The surface this nanobody covers is mostly helical, with lysines and acidic residues set among hydrophobic side chains, and it takes in a short loop bearing cysteines. It belongs to a CPCC family cysteine-rich protein from Bacillaceae, and the sequence used may be just one domain of that protein.

Target sequence: MQRTQCPCCKCLTLEERGNDDICIVCDWEDDGQDDPYADKVYGGPNGEYSLSQARENFKAHGTMYNKLEYKPSAKEEEIKSLLINTYKKLDFDKYIKKEEAWKEILYYEEALRNERYSSDI

Starting nanobody: QLQLVESGGGLVQAGGSLRLSCTASGRAILMGWFRQGPGKEREFVASIWWNDGSSYYADSVKGRFTISRDNAKNTLYLQMNSLKSEDTAVYYCAKINPFNLDPESYSVSDVSVWGKGTRVTVSS

Folding the sequences together gives this model.
Amino acid sequence: MQRTQCPCCKCLTLEERGNDDICIVCDWEDDGQDDPYADKVYGGPNGEYSLSQARENFKAHGTMYNKLEYKPSAKEEEIKSLLINTYKKLDFDKYIKKEEAWKEILYYEEALRNERYSSDI
Amino acid sequence: QLQLVESGGGLVQAGGSLRLSCTASGRAILMGWFRQGPGKEREFVASIWWNDGSSYYADSVKGRFTISRDNAKNTLYLQMNSLKSEDTAVYYCAKINPFNLDPESYSVSDVSVWGKGTRVTVSS
């Protein structure tokens, strides 16, 4: 499996760039925006957020959205944190086998989807 | 609301050892220690991921300090060995936001909950 980095959070969450997929980690919908034009607001699926603003929001509280728009449950935040740690360990080569990292990533991604689906019902 | 209570600070001679404790009222996936020396900015010391014990240290304390946790007691520890006068500071237990992928650059802006601190004085 080959994945590409989300331009907002840099996690390997995307199948390919610019395919309008929503990053499971930071909620950015990848419409192809990237550097050097990260400060521009395009007004598309990401609304009033530039990529630069989305990056700042992610660093502060784990999503592209500002604090007023994003209210995850405590369980959702925990799963997201574990997923991010798994990506971090992969980036820092802390796994004996990369297949173990990908099994863990896919597990936490599915757990995160399930938590969000439960909240929507 | 998560509450963090540090203990174990005190006066110790250079070359000595001290162990700090931090009891948490709830769980936090990424926790750590920061310190603020006289006239200095608060700085990162060490962090630990609660789920697997992955630990990261500031260069100034690597090899001398060890961070650990006790899941049953919901307690974070900092074992400080080979203490130097420059380790004199107020030490703070912290809940760290996990969203910064670079663990070597944690700063005060990455912290969502602080303890009230415990004072460590290293005499020469």
């Amino acid at each position: 499996m080959q994945r590409t980095q989300c331009p907002c959070c840099k996690c390997l969450t995307l199948e390919e760039r610019g395919n309008d997929d929503i990053c499971i980690v930071c909620d950015w919908e990848d419409d192809g925006q990237d550097d050097p034009y990260a400060d521009k607001v395009y007004g598309g699926p990401n609304g009033e957020y530039s990529l630069s603003q989305a990056r700042e929001n992610f660093k502060a509280h784990g999503t592209m959205y500002n604090k007023l728009e994003y209210k995850p449950s405590a369980k959702e935040e925990e799963i997201k944190s574990l997923l991010i740690n798994t990506y971090k360990k992969l980036d820092f080569d802390k796994y004996i086998k990369k297949e173990e990292a990908w099994k863990e990533i896919l597990y936490y991604e599915e757990a995160l989807r399930n938590e969000r689906y439960s909240s929507d019902i | 609301q998560l509450q963090l209570v540090e203990s174990g600070g005190g006066l110790v001679q250079a070359g000595g050892s001290l162990r700090l404790s931090c009891t948490a009222s709830g769980r936090a996936i990424l926790m750590g220690w920061f310190r603020q020396g006289p006239g200095k900015e608060r700085e990162f010391v060490a962090s630990i991921w609660w789920n697997d014990g992955s630990s990261y240290y500031a260069d100034s304390v690597k090899g001398r300090f060890t961070i650990s946790r006790d899941n049953a007691k919901n307690t974070l520890y900092l074992q400080m060995n080979s203490l130097k006068s420059e380790d004199t500071a107020v030490y703070y237990c912290a809940k760290i936001n996990p969203f910064n992928l670079d663990p070597e650059s944690y700063s005060v802006s990455d912290v969502s909950v602080w303890g009230k601190g415990t004072r460590v004085t290293v005499s020469s």

Every structure and every gain or loss of binding described here is computed, with no measurement to confirm it. Residues are numbered sequentially along each chain, not by an antibody scheme. Each variant is made from, and compared with, the best design so far, called the template.

Changing Asn51 to Ser, in the nanobody's second binding loop (CDR2), is predicted to diminish binding. The side chain stays polar but gets shorter. Neither the starting design nor this variant can be placed reliably on the target, so contacts cannot explain the loss.

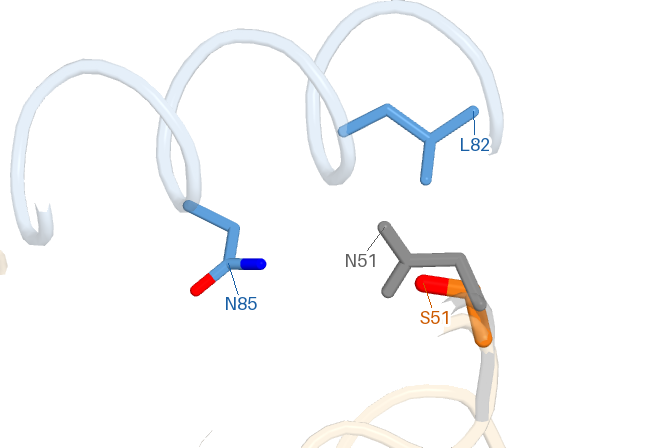
Asn51 to Ser, with the old side chain in gray, the new one in orange, and target residues Leu82 and Asn85 in blue. The close-ups each come from a single predicted structure, whose polar contacts are dashed; the description keeps to bonds found in a majority of the models.

A variant combining Asn97 to Gly and Pro98 to Leu, both in CDR3, underperforms in silico. Its placement is also uncertain. Adding glycine and removing proline may loosen the loop, but their effects cannot be separated.

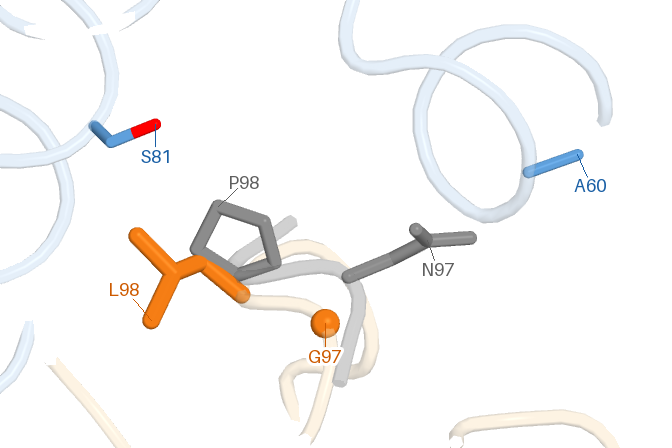
Asn97 to Gly and Pro98 to Leu, with target Ala60 and Ser81.

Trp49 to Phe, in CDR2, is computed to be favorable. The nanobody now takes a well-defined position, with Phe49 resting against target Asn85. The smaller ring may fit beside the helix more easily than tryptophan's double ring. This variant becomes the template.

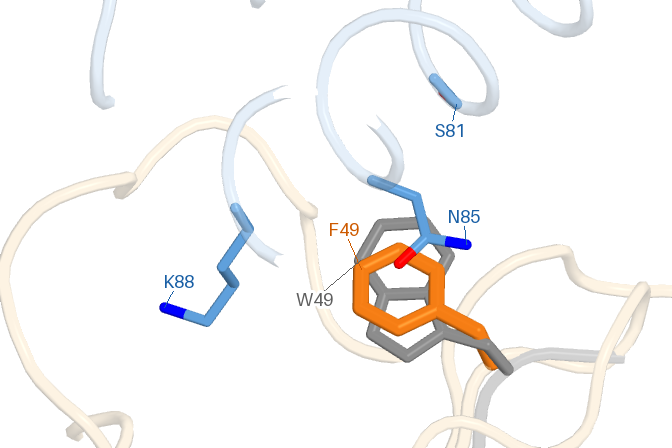
Trp49 to Phe, with target Ser81, Asn85 and Lys88.

For Asn51 to Tyr with Glu104 to Asp, in CDR2 and CDR3, the predicted effect is strongly negative. In the template, Asn51 lies against target Leu82 and Glu104 against target Phe92, whereas the variant has no dependable placement. Tyrosine could crowd the first contact, or the shorter aspartate could miss the second.

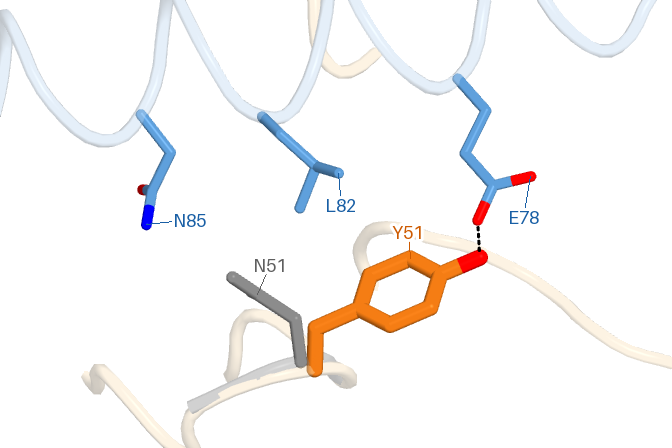
Asn51 to Tyr, with target Glu78, Leu82 and Asn85.

With Arg27 to Glu in CDR1 and Phe49 to Val, the nanobody is expected to be a much weaker binder. Arg27 grazes target Glu78 in the template, so reversing its charge could bring repulsion, while valine removes the ring that meets target Asn85. Either might explain why the modelled complex becomes uncertain.

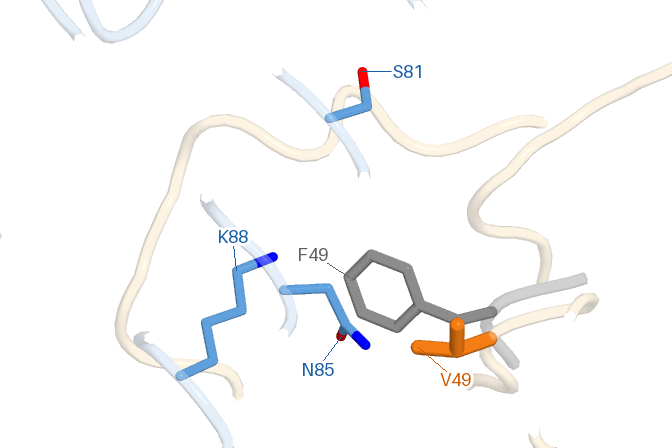
Phe49 to Val, with target Ser81, Asn85 and Lys88.

Ser55 to Gly, in CDR2, is predicted to diminish binding sharply. Ser55 makes a backbone hydrogen bond with target Lys94, and the variant lacks a clear binding position. Glycine can make such bonds too, so the cost may come from its extra flexibility.

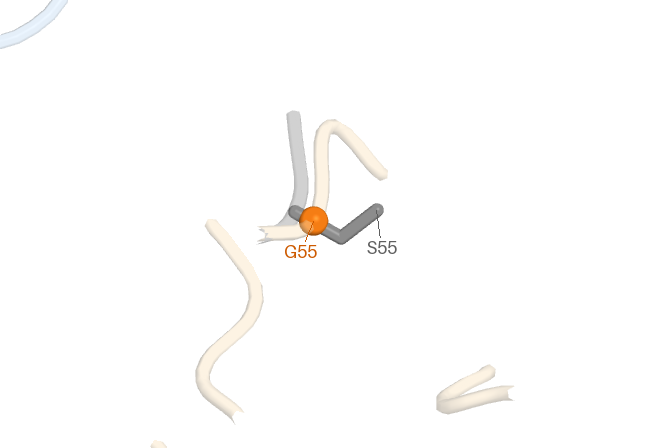
Ser55 to Gly, overlaid on the template's pose, with no target residue near enough to draw.

Next door, Ser54 to Asp is computed to be highly unfavorable. Serine only brushes target Asn85 and Lys89. An acid near a lysine sounds attractive, yet the variant cannot be positioned with confidence, and these light contacts do not explain so large a loss.

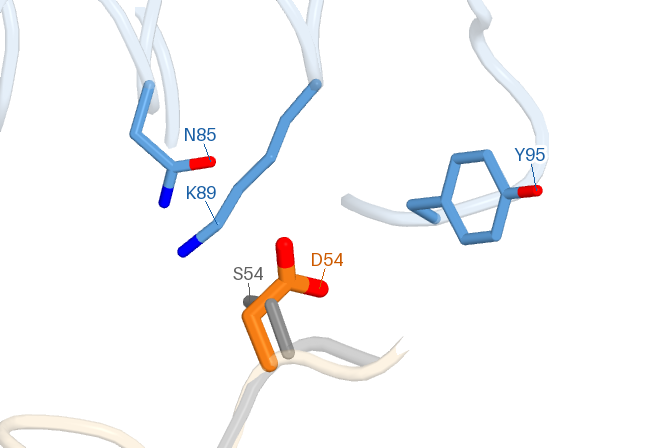
Ser54 to Asp, with target Asn85, Lys89 and Tyr95.

Pairing Arg27 to Lys with Asn51 to Gly has a strongly negative predicted effect. The template's contacts from these positions, with target Glu78 and Leu82 respectively, give way to an ill-defined complex. Lysine keeps the positive charge while glycine deletes a side chain, which makes position 51 the likelier cause, though neither mutation is tested alone.

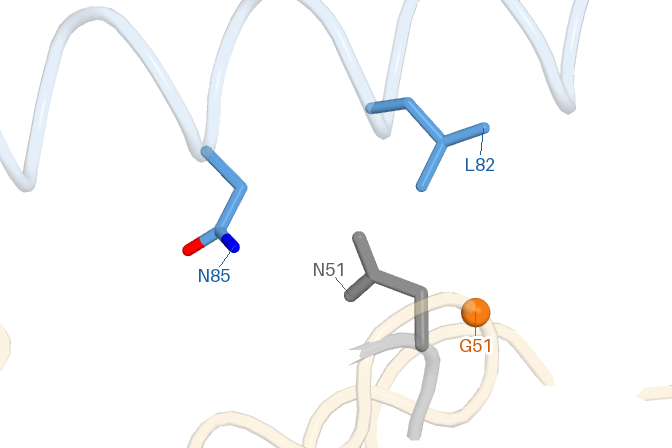
Asn51 to Gly, with target Leu82 and Asn85.

Tyr56 to Glu, at the end of CDR2, underperforms badly in silico. The tyrosine lies against target Lys88, Phe92 and Lys94, while the variant has no settled placement. Lysines have long hydrocarbon stems as well as charged tips, and this patch probably rewards a broad ring more than an opposite charge.

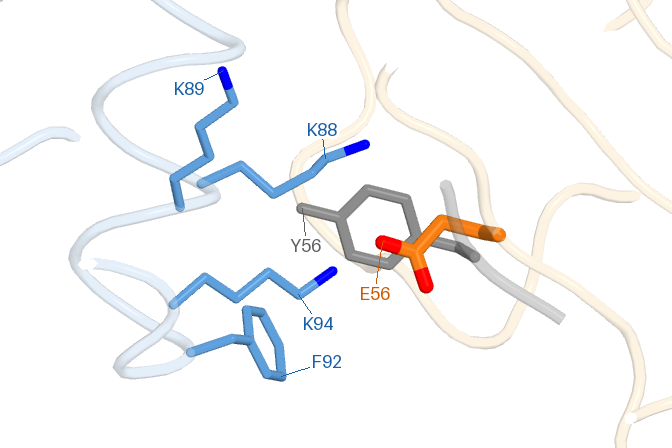
Tyr56 to Glu, with target Lys88, Lys89, Phe92 and Lys94.

In CDR3, Leu101 to Gln is expected to give a far weaker binder. Leucine nestles among target Lys10, Cys11, Tyr87 and Lys88, where the cysteine loop meets the helix. With glutamine, no reliable arrangement emerges. Its amide is probably costly to strip of water in a place suited to hydrocarbon.

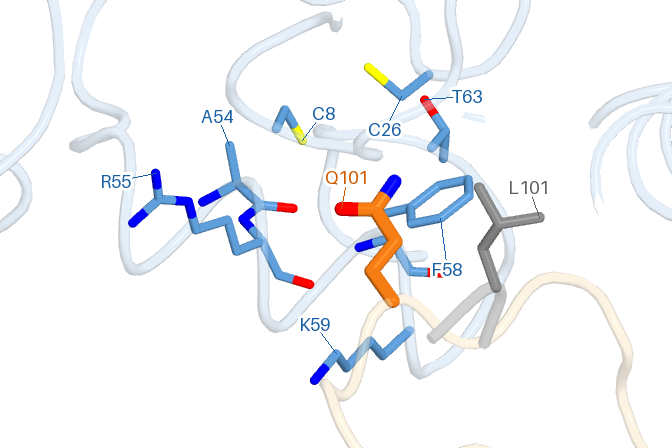
Leu101 to Gln, overlaid on the template's pose, with target Cys8, Cys26, Ala54, Arg55, Phe58, Lys59 and Thr63.

Ile29 to Phe in CDR1, together with Asp102 to Gly in CDR3, is computed to be very unfavorable. Ile29 sits against target Glu78 and Ser81, and Asp102 just reaches target Phe92, but the variant's position is unresolved. The ring may be too bulky, or glycine may slacken CDR3.

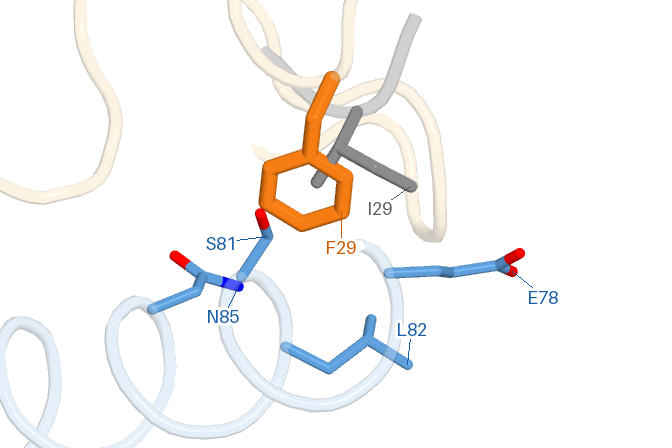
Ile29 to Phe, with target Glu78, Ser81, Leu82 and Asn85.

Asp52 to Tyr, in CDR2, is predicted to diminish binding. The aspartate forms a salt bridge with target Lys89, which a neutral tyrosine cannot replace. Losing that charge pair may be why the variant finds no clear placement.

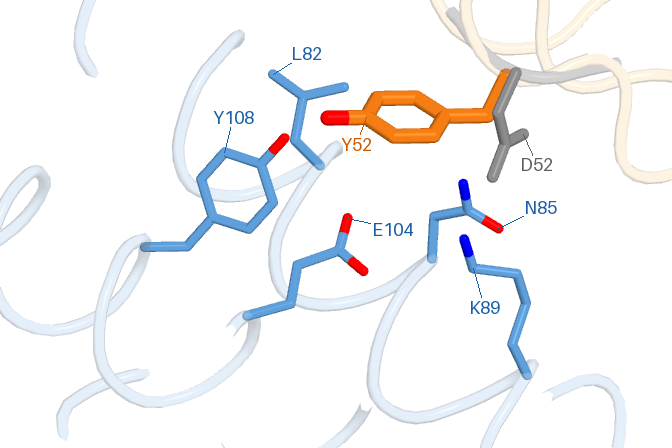
Asp52 to Tyr, overlaid on the template's pose, with target Leu82, Asn85, Lys89, Glu104 and Tyr108.

A variant carrying Leu101 to Ile and Pro103 to Val, both in CDR3, outperforms the template in silico. Isoleucine keeps leucine's contacts with target Tyr87 and Lys88 but gives up those with Lys10 and Cys11. Where Pro103 only skims target Lys88 and Phe92, Val103 makes a backbone hydrogen bond to Lys88. Removing proline's ring may let the backbone settle into that bond, although the gain cannot be assigned to either mutation. Both join Phe49 in the template.

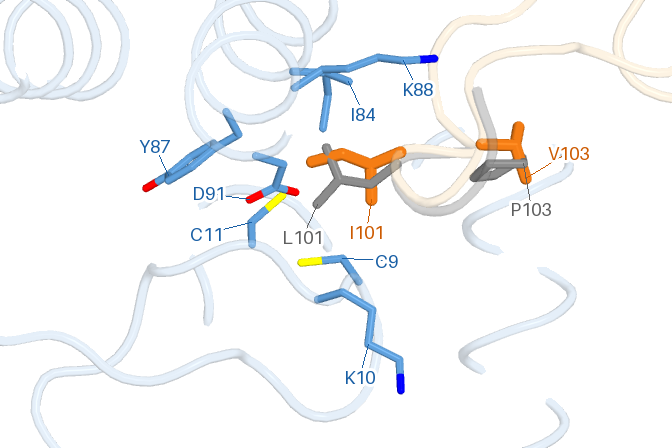
Leu101 to Ile and Pro103 to Val, with target Cys9, Lys10, Cys11, Ile84, Tyr87, Lys88 and Asp91.

For Phe49 to Tyr, the predicted effect is negative. The ring still meets target Asn85, but nanobody Tyr56 loses its contact with target Lys94. The added hydroxyl may nudge CDR2 out of place, consistent with the larger tryptophan also faring worse than phenylalanine here.

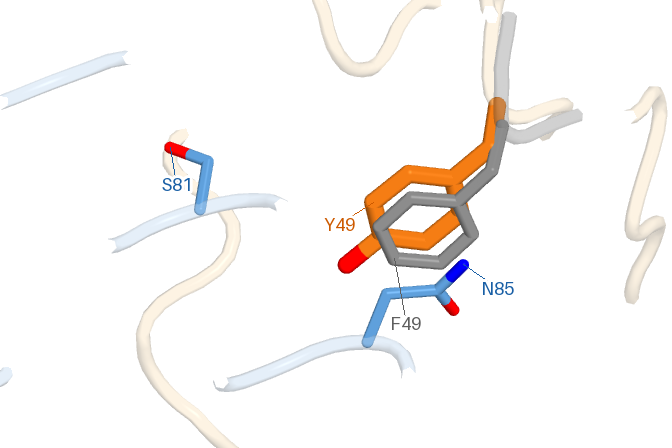
Phe49 to Tyr, with target Ser81 and Asn85.

Ile101 to Arg underperforms by a wide margin in silico. Isoleucine's contacts with target Tyr87 and Lys88 give way to an uncertain complex. A long, positive side chain is probably ill suited to a spot flanked by lysines, and as with glutamine, the result suggests that this position needs to be nonpolar.

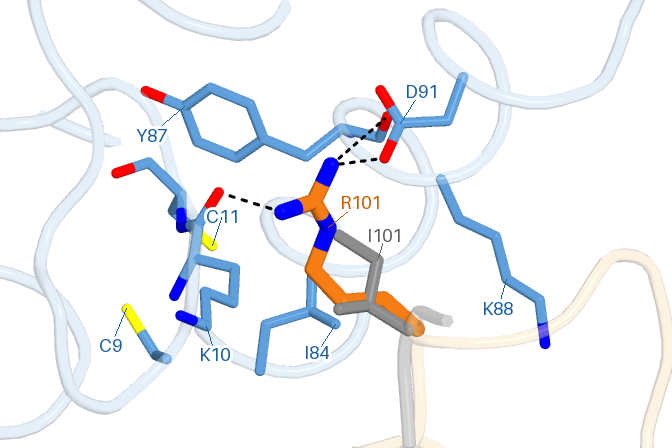
Ile101 to Arg, with target Cys9, Lys10, Cys11, Ile84, Tyr87, Lys88 and Asp91.

Asp102 to Phe is predicted to boost binding greatly. Aspartate makes only glancing contact with target Lys10 and Phe92, whereas phenylalanine lies against target Lys10, Cys11 and Asp91. The ring probably covers surface that was left open, and it removes a negative charge from the neighborhood of Asp91. Contacts appear elsewhere too: Arg27 forms a salt bridge with target Glu78, Phe49 reaches target Lys88, and Ile101 meets target Phe58, suggesting that the whole nanobody seats more closely. The mutation is kept.

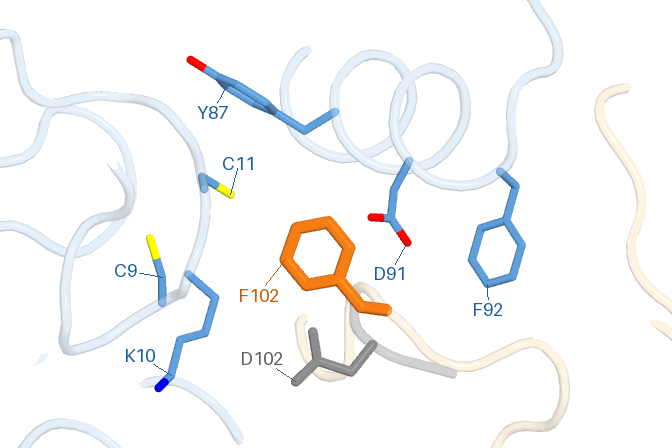
Asp102 to Phe, with target Cys9, Lys10, Cys11, Tyr87, Asp91 and Phe92.

The best design overall carries Trp49 to Phe, Leu101 to Ile, Asp102 to Phe and Pro103 to Val. It is expected to be a much stronger binder than the starting nanobody, and its interface is modelled with confidence.

Final nanobody: QLQLVESGGGLVQAGGSLRLSCTASGRAILMGWFRQGPGKEREFVASIFWNDGSSYYADSVKGRFTISRDNAKNTLYLQMNSLKSEDTAVYYCAKINPFNIFVESYSVSDVSVWGKGTRVTVSS

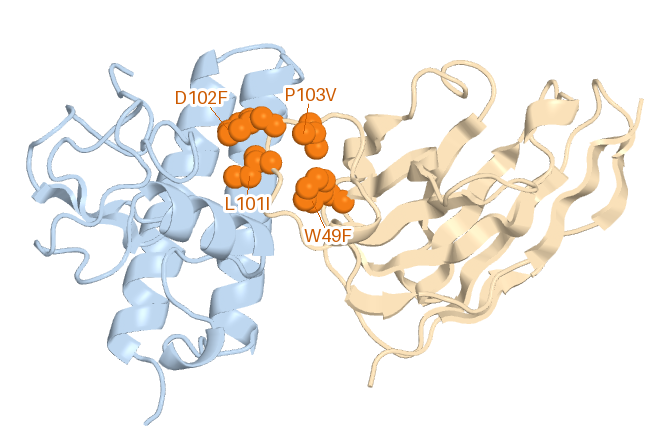
The final complex, with the target in pale blue, the nanobody in pale orange, and side chains that differ from the start as orange spheres.

Against this target, the predictions favor a largely hydrophobic CDR3 spanning the helices and the cysteine loop. Nanobody Phe99 covers target Phe58, Lys59, His61, Gly62 and Ile84. Position 101 does best with a branched nonpolar side chain, and position 102 with an aromatic ring against target Lys10, Cys11 and Asp91. Target Lys88 is the hub: nanobody Phe49, Tyr56 and Ile101 surround it, Ile101 and Val103 make backbone hydrogen bonds to it, and Tyr106 adds a further hydrogen bond.

Along the rest of that helix, the predictions favor phenylalanine at nanobody position 49, asparagine at 51, serines at 54 and 55, and a broad ring at 56. Two salt bridges complete the modelled interface, from Asp52 to target Lys89 and from Arg27 to target Glu78. The changes to avoid are polar or charged residues at 101, larger rings at 49, glycine at 55 and loss of the acid at 52. Nearby lysines are not reason enough to add an acid, since at both 54 and 56 doing so is predicted to weaken binding severely.